The target is an archaeal glutamine amidotransferase domain-containing protein.

Target sequence: MTILVINNYPDKKDQCKIDQIKKALSDLGKSAVVVSFSEINDQALSKEVEAVILSGSNMHLSKPEHLVMYQTEIEFVRKAEIPVLGICFGHQLIGVAFGSELNSFQTYIKDFQKMKILKPDEIFSSWKEGDIVKVYQYHKDYLLELPERFECLAESQFCKIEAMRHQTKPIYGIQAHIERATNENPDGFKILENFIENAQKYIDAWIRRQLKDELTKQTIVSQDTQ

Starting minibinder sequence: GAMTLEELLEDPEAYARWFYQEHGEEIDAGGDDEDDEGDTVAARLFRAIGNRLFDEYPDAMEQIYQARRLLEPLLFDPEALARVRQ

The two are predicted to dock like this:
């Protein structure tokens, strides 16, 4: 599986935060290609990319001057047909891409916080409905409402929408920084692992459909030449 | 004893004051960290109350969100916070 990480941090001082995503993936036996949000193009989004992770950022999509910086990524998300996971800012970007608005708290939500699972399959397949997990939070902005054609997967005392998925596309968002899990609070790592496993299933199913389509074309061509 | 979510919704300042009387020593011990974006007494009190509500009323999430909407402007108003802390 070839994973693309879109780095949403514009400042050089924040580049070490991408290393947290790379380390979480490495601990799962996965490597990733990293591309800046400002360098997204057809080459970066080649056929070889099989899943995409959208990073956090210190930017705020609630601010017009920041929002304009991310229009290419927003368009990519709207058109994506491969697995996508948005983390923190990336979760919010997915929400904005599908028509949701953001609001802001008076203070940052910080540290490991409780999150209640509402839909216990796919990225939360390791838990039951109503189970409480502990995930790392660092954010001030939040999604005001669920975007159209999305389902809410989790909630917390802070946010009605702690995680979400598109109803028909493999597009997921999670407000928490699941890549910042620890041995003491490991739930974020399991959520990331579940996303990767589900992304692999999606890719395998897509490959099977492509093989069937190719065999059908060969059968039709053979019948036509007889 | 302990005040309820229903009592909070009727009088959020009274709930905040009761909570601070019980937990204020822990809340104050964190100080006001100006190097960290807004980790103040107000911020810690707001989070601590929310955590208690989530633990005690896990099936009343809409009421918890209503409680937070009432508490936030109260706790982040310096005059109201001073009354809570007295």

All structures and binding outcomes here are computed predictions, and none has been checked by experiment.

## Design 1: I64→R and F76→A

In the binder's helix 4, I64 grazes target Q157, while F76 rests on target Q106 and T107. How does the starting design respond to I64→R and F76→A?

Result: The pair is strongly disfavored by the calculation, so the starting design remains the current lead. No reliable bound arrangement emerges. Losing the ring or adding a long, charged side chain could be responsible.

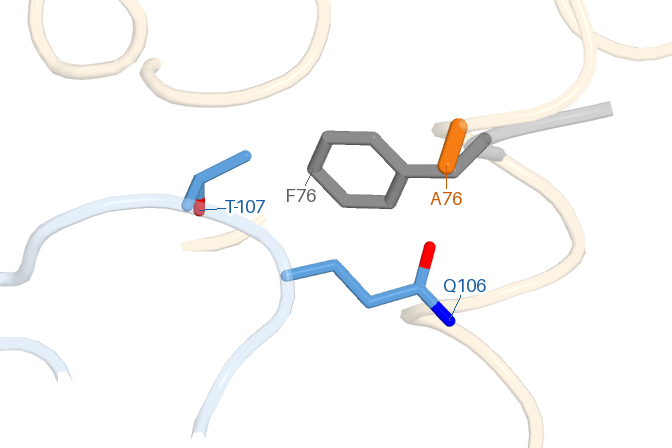
F76→A beside target Q106 and T107, with the old side chain gray, the new one orange and target residues blue. Dashes in these pictures mark polar contacts in a single prediction; only those that persist from model to model count as bonds in the text.

## Design 2: E37→S and D55→N

Binder loop residue E37 lies against target Y108 and hydrogen-bonds through its backbone to target K110. D55, in helix 3, forms a salt bridge with target K114. What follows from E37→S and D55→N?

Result: Predicted affinity falls, and neither mutation is kept. S37 only brushes target K110, and N55 holds target K114 by a neutral hydrogen bond. Acids probably suit these lysines better.

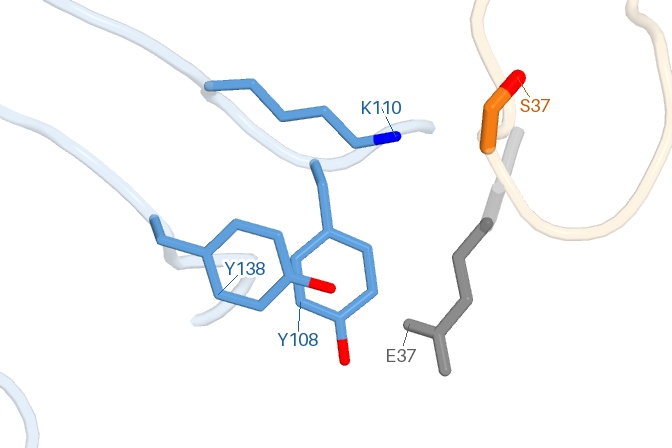
E37→S with target Y108, K110 and Y138.

## Design 3: G38→D and Y65→R

The backbone of binder loop residue G38 hydrogen-bonds to target T107. Y65, in helix 4, contacts target Q157, C159 and K160 and bonds to the backbone of S156 and C159. What do G38→D and Y65→R do?

Result: The modelled interaction gets stronger, making this the current lead. D38 hydrogen-bonds to target T107 and the Y108 backbone and pairs with K110. R65 forms a salt bridge with target E155, keeps the S156 bond and stretches along Q157 to K160. Either new charge pair may explain the gain.

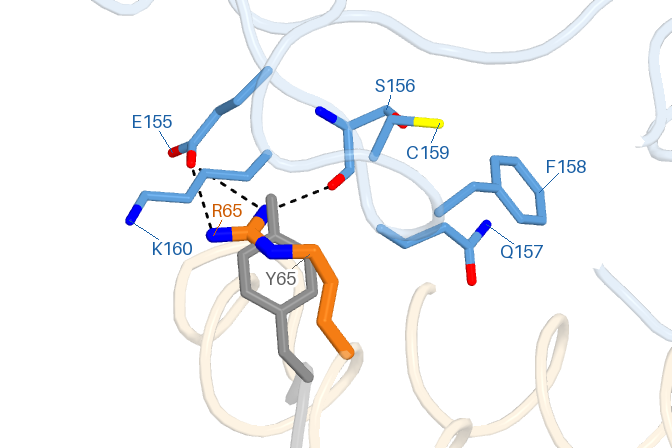
Y65→R with target residues E155 through K160.

## Design 4: D38→V and E72→D

Binder D38 now engages target T107, Y108 and K110. E72, in helix 4, touches target F105 and Q106 and bonds to the latter's backbone. How do D38→V and E72→D fare?

Result: Predicted affinity rises, and both mutations join the current lead. Neither new residue keeps a lasting target contact, so their own contacts do not explain this. The benefit may be indirect, since binder D36 now meets target Y138 and binder E37 returns to target Y108.

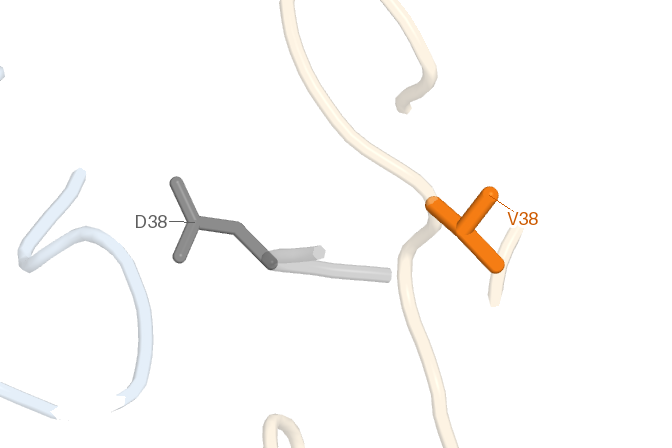
D38→V, with the old binder overlaid on the new pose and no target residue near enough to draw.

## Design 5: D55→H and I64→P

Binder D55 pairs with target K114, and binder I64 now sits against target Q157. What happens with D55→H and I64→P?

Result: The modelled interaction gets much weaker, and the current lead stands. H55 loses hold of target K114. P64 still touches target Q157, but proline lacks the backbone hydrogen a helix relies on and may distort helix 4.

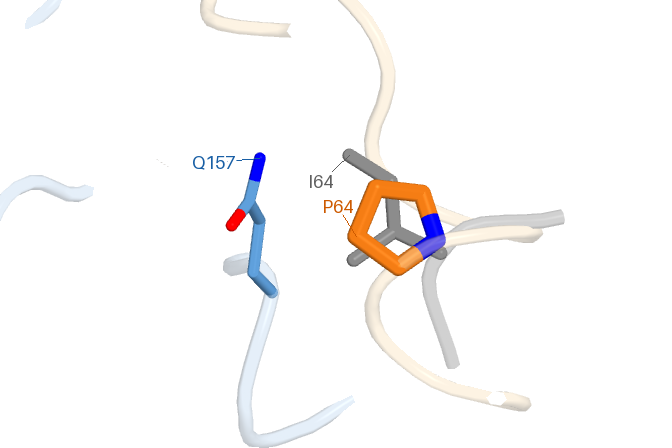
I64→P beside target Q157.

## Design 6: D55→W and R65→W

Binder D55 and R65 form salt bridges with target K114 and E155, respectively. What is the effect of D55→W and R65→W?

Result: This combination is predicted to be highly deleterious and is dropped. The binder can no longer be placed on the target with confidence. Bulky, neutral rings probably cannot replace the charge pairs, though the mutations' separate effects are unknown.

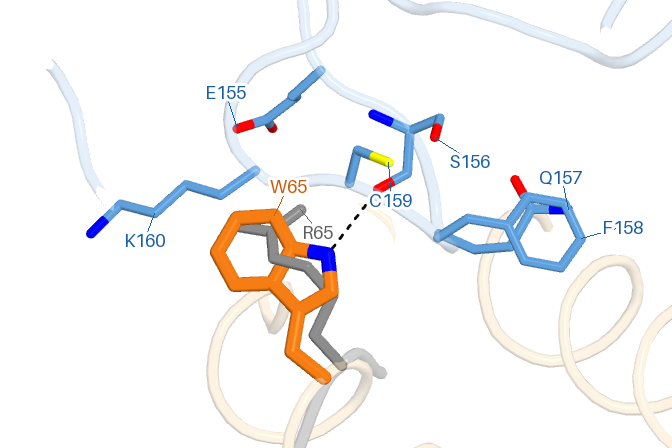
R65→W with target residues E155 through K160.

## Design 7: D33→F and F54→Y

Binder loop residue D33 has no consistent target partner, whereas F54, in helix 3, nestles against target K114, I132 and Q157. Where do D33→F and F54→Y take predicted affinity?

Result: It falls, so both are discarded. F33 finds no partner either, and Y54 keeps target K114 and Q157 but loses I132. The added hydroxyl may fit poorly beside that nonpolar side chain, although the loop mutation could also contribute.

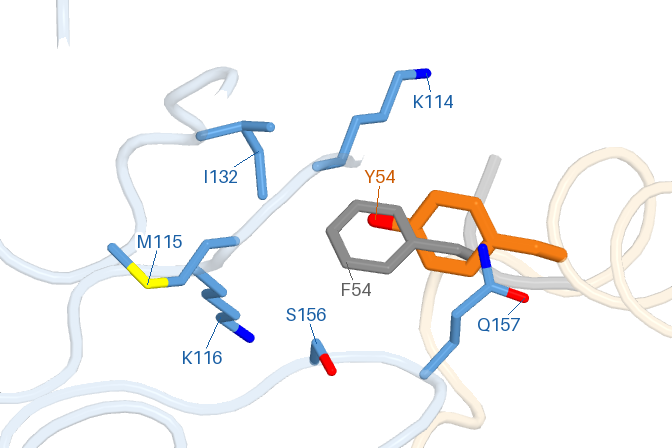
F54→Y among target K114, M115, K116, I132, S156 and Q157.

## Design 8: F54→W and F76→L

Binder F54 touches target K114, I132 and Q157, and binder F76 covers target Q106 and T107. How do F54→W and F76→L compare?

Result: The calculation strongly disfavors them, leaving the current lead unchanged. W54 reaches target M115 and S156 but, like tyrosine, loses I132. L76 retains only target Q106. Shape seems to matter at one or both positions, beyond simple hydrophobicity.

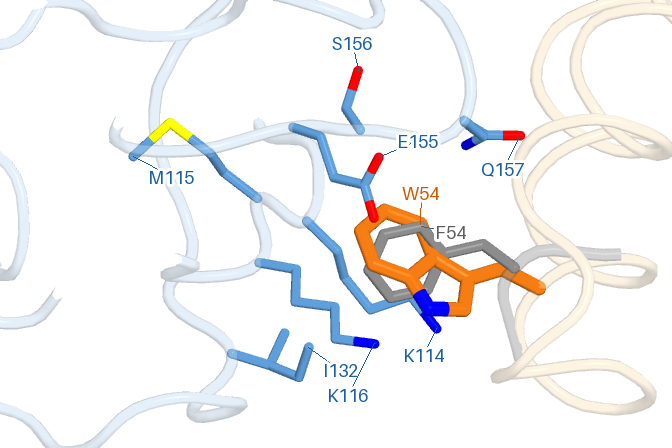
F54→W among target K114 to K116, I132 and E155 to Q157.

## Design 9: P58→L and F76→Q

Binder P58, in the loop between helices 3 and 4, hydrogen-bonds through its backbone to target K116. Binder F76 still lies on target Q106 and T107. What comes of P58→L and F76→Q?

Result: Predicted affinity falls sharply, and neither is retained. L58 merely skims target K116, while Q76 touches target Q106 and hydrogen-bonds to T107. That new bond apparently cannot offset losing proline's rigidity, the aromatic ring or both.

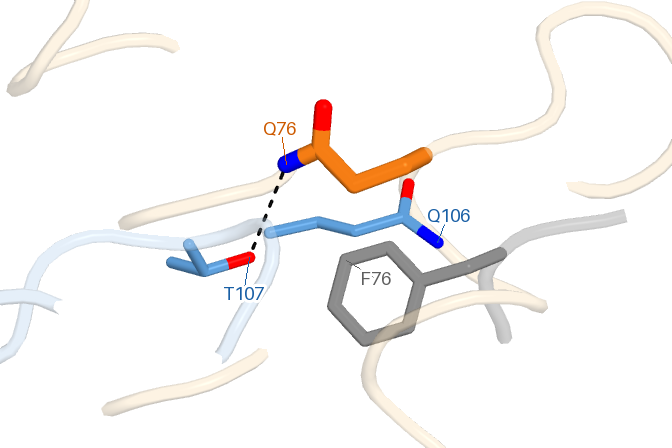
F76→Q beside target Q106 and T107.

## Design 10: E62→Q and F76→V

In the current lead's helix 4, E62 makes no persistent target contact, and F76 spans target Q106 and T107. What about E62→Q with F76→V?

Result: The modelled interaction gets weaker, and the pair is set aside. Q62 stays unengaged, and V76 reaches target Q106 but not T107. Valine's shorter reach is the likelier cause.

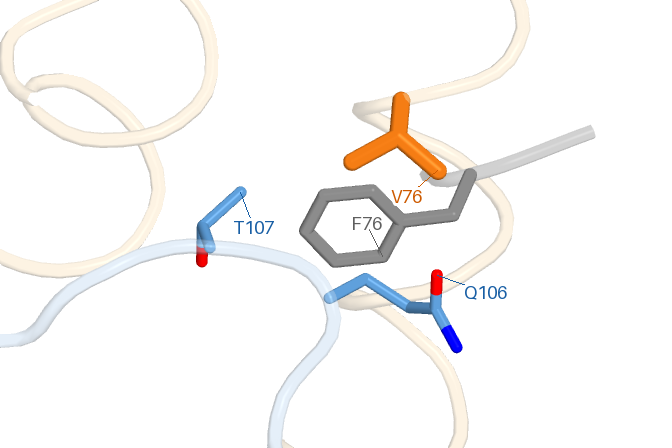
F76→V beside target Q106 and T107.

## Design 11: D33→L and D36→E

In the binder's acidic loop, D33 has no regular partner, while D36 leans on and hydrogen-bonds to target Y138. How does the calculation treat D33→L and D36→E?

Result: They are strongly disfavored and go no further. Neither new residue settles on the target. Glutamate preserves the charge at 36, so its extra length may spoil the fit to target Y138. Alternatively, a hydrophobic residue at 33 may disturb the loop, as is also possible in design 7.

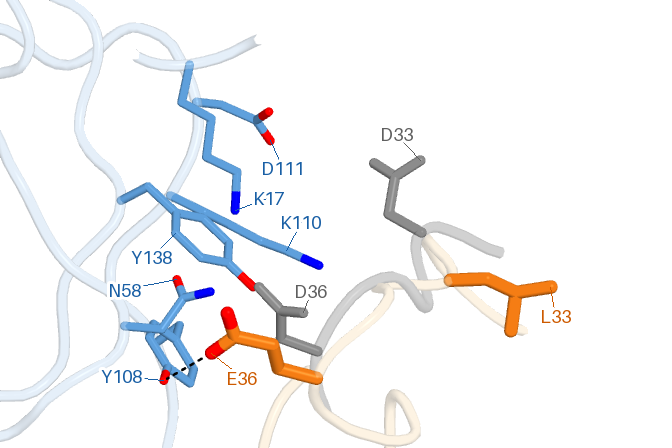
D36→E and D33→L with target K17, N58, Y108, K110, D111 and Y138.

## Design 12: R68→A and F76→H

Binder R68, in helix 4, now rests on target F105, and binder F76 on target Q106 and T107. What changes with R68→A and F76→H?

Result: The pair is predicted to be beneficial and enters the current lead. A68 still touches target F105, and H76 contacts target Q106 while hydrogen-bonding to T107. Between them, binder D72 now engages target F105 and Q106. Histidine makes the same contacts glutamine did, so its ring may matter, or the small alanine may let the helix settle closer.

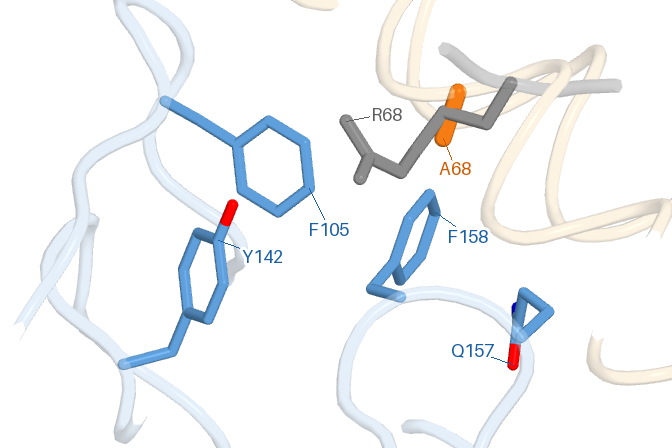
R68→A with target F105, Y142, Q157 and F158.

## Design 13: D35→N and N51→H

Binder loop residue D35 lacks a stable target contact, and N51, in helix 3, hydrogen-bonds to target Q157. What do D35→N and N51→H bring?

Result: They are predicted to be roughly neutral, and the current lead stays. N35 remains unengaged. H51 switches to target Q113, while the backbone of binder G50 picks up target Q157, which may balance the exchange.

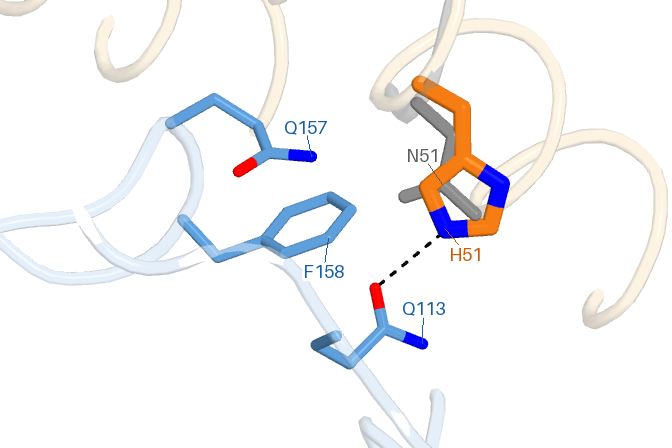
N51→H with target Q113, Q157 and F158.

## Design 14: R47→E and M61→K

Binder R47, in helix 3, bonds to the backbone of target Y108 and touches K110. M61, in helix 4, lies against target E155 and Q157. How do R47→E and M61→K affect the interface?

Result: Predicted affinity falls, and both are rejected. E47 bonds to the target K110 backbone but sits near target D111. K61 still touches target E155 but approaches K116. Like charges probably repel at one or both sites.

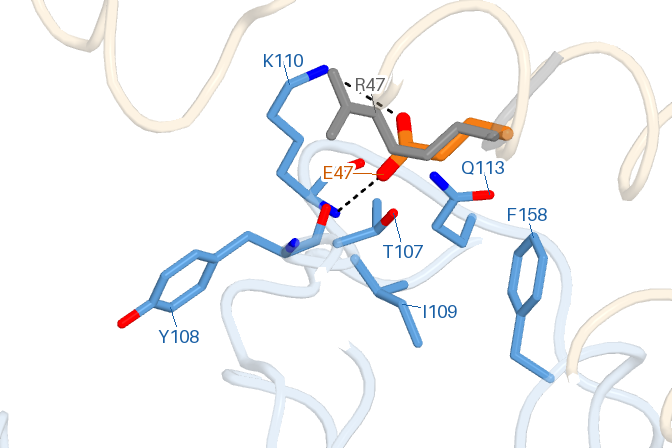
R47→E with target T107 to K110, Q113 and F158.

## Design 15: P58→R and R65→D

Binder P58 bonds through its backbone to target K116, and binder R65 runs along target E155 to K160. What is the outcome of P58→R and R65→D?

Result: The calculation disfavors this design, so it is not adopted. R58 preserves the backbone bond and adds target I132, but D65 keeps only target K160. The short acid's loss of packing and of the salt bridge to target E155 is the likelier cause.

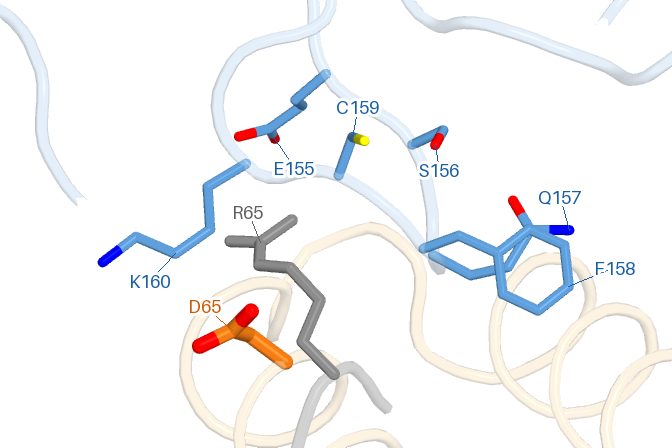
R65→D with target residues E155 through K160.

## What does this target want from a binder?

Design 12 is the best overall, carrying G38→V, Y65→R, R68→A, E72→D and F76→H. Its interface is confidently modelled, and its predicted affinity is far above that of the start.

Final sequence: GAMTLEELLEDPEAYARWFYQEHGEEIDAGGDDEDDEVDTVAARLFRAIGNRLFDEYPDAMEQIRQAARLLDPLLHDPEALARVRQ

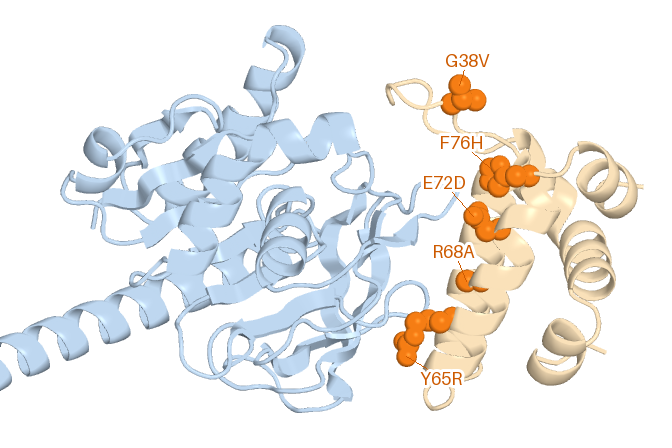
The final complex, with the target pale blue, the binder pale orange and side chains that differ from the start as orange spheres.

Because mutations came in pairs, preferences at single positions are inferences. In binder helix 3, the predictions favor phenylalanine at 54 against target I132, an acid at 55 for target K114, and arginine over glutamate at 47. Binder F46, never mutated, covers target F105, T107, I109 and F158, while position 51 appears to accept asparagine or histidine.

In helix 4, they favor methionine over lysine at 61 and a long, positive arginine at 65 for target E155 and the adjoining loop. Small A68, short acidic D72 and the polar ring of H76 together suit target F105 to T107. In the binder's loops, they favor keeping D33, D36, E37, V38 and P58, though only P58 holds a steady contact in the final model.

The predictions argue against enlarging F54, removing the charge at 55 or 65, putting proline or arginine at 64, giving up the ring at 76, and placing like charges near target D111 or K116.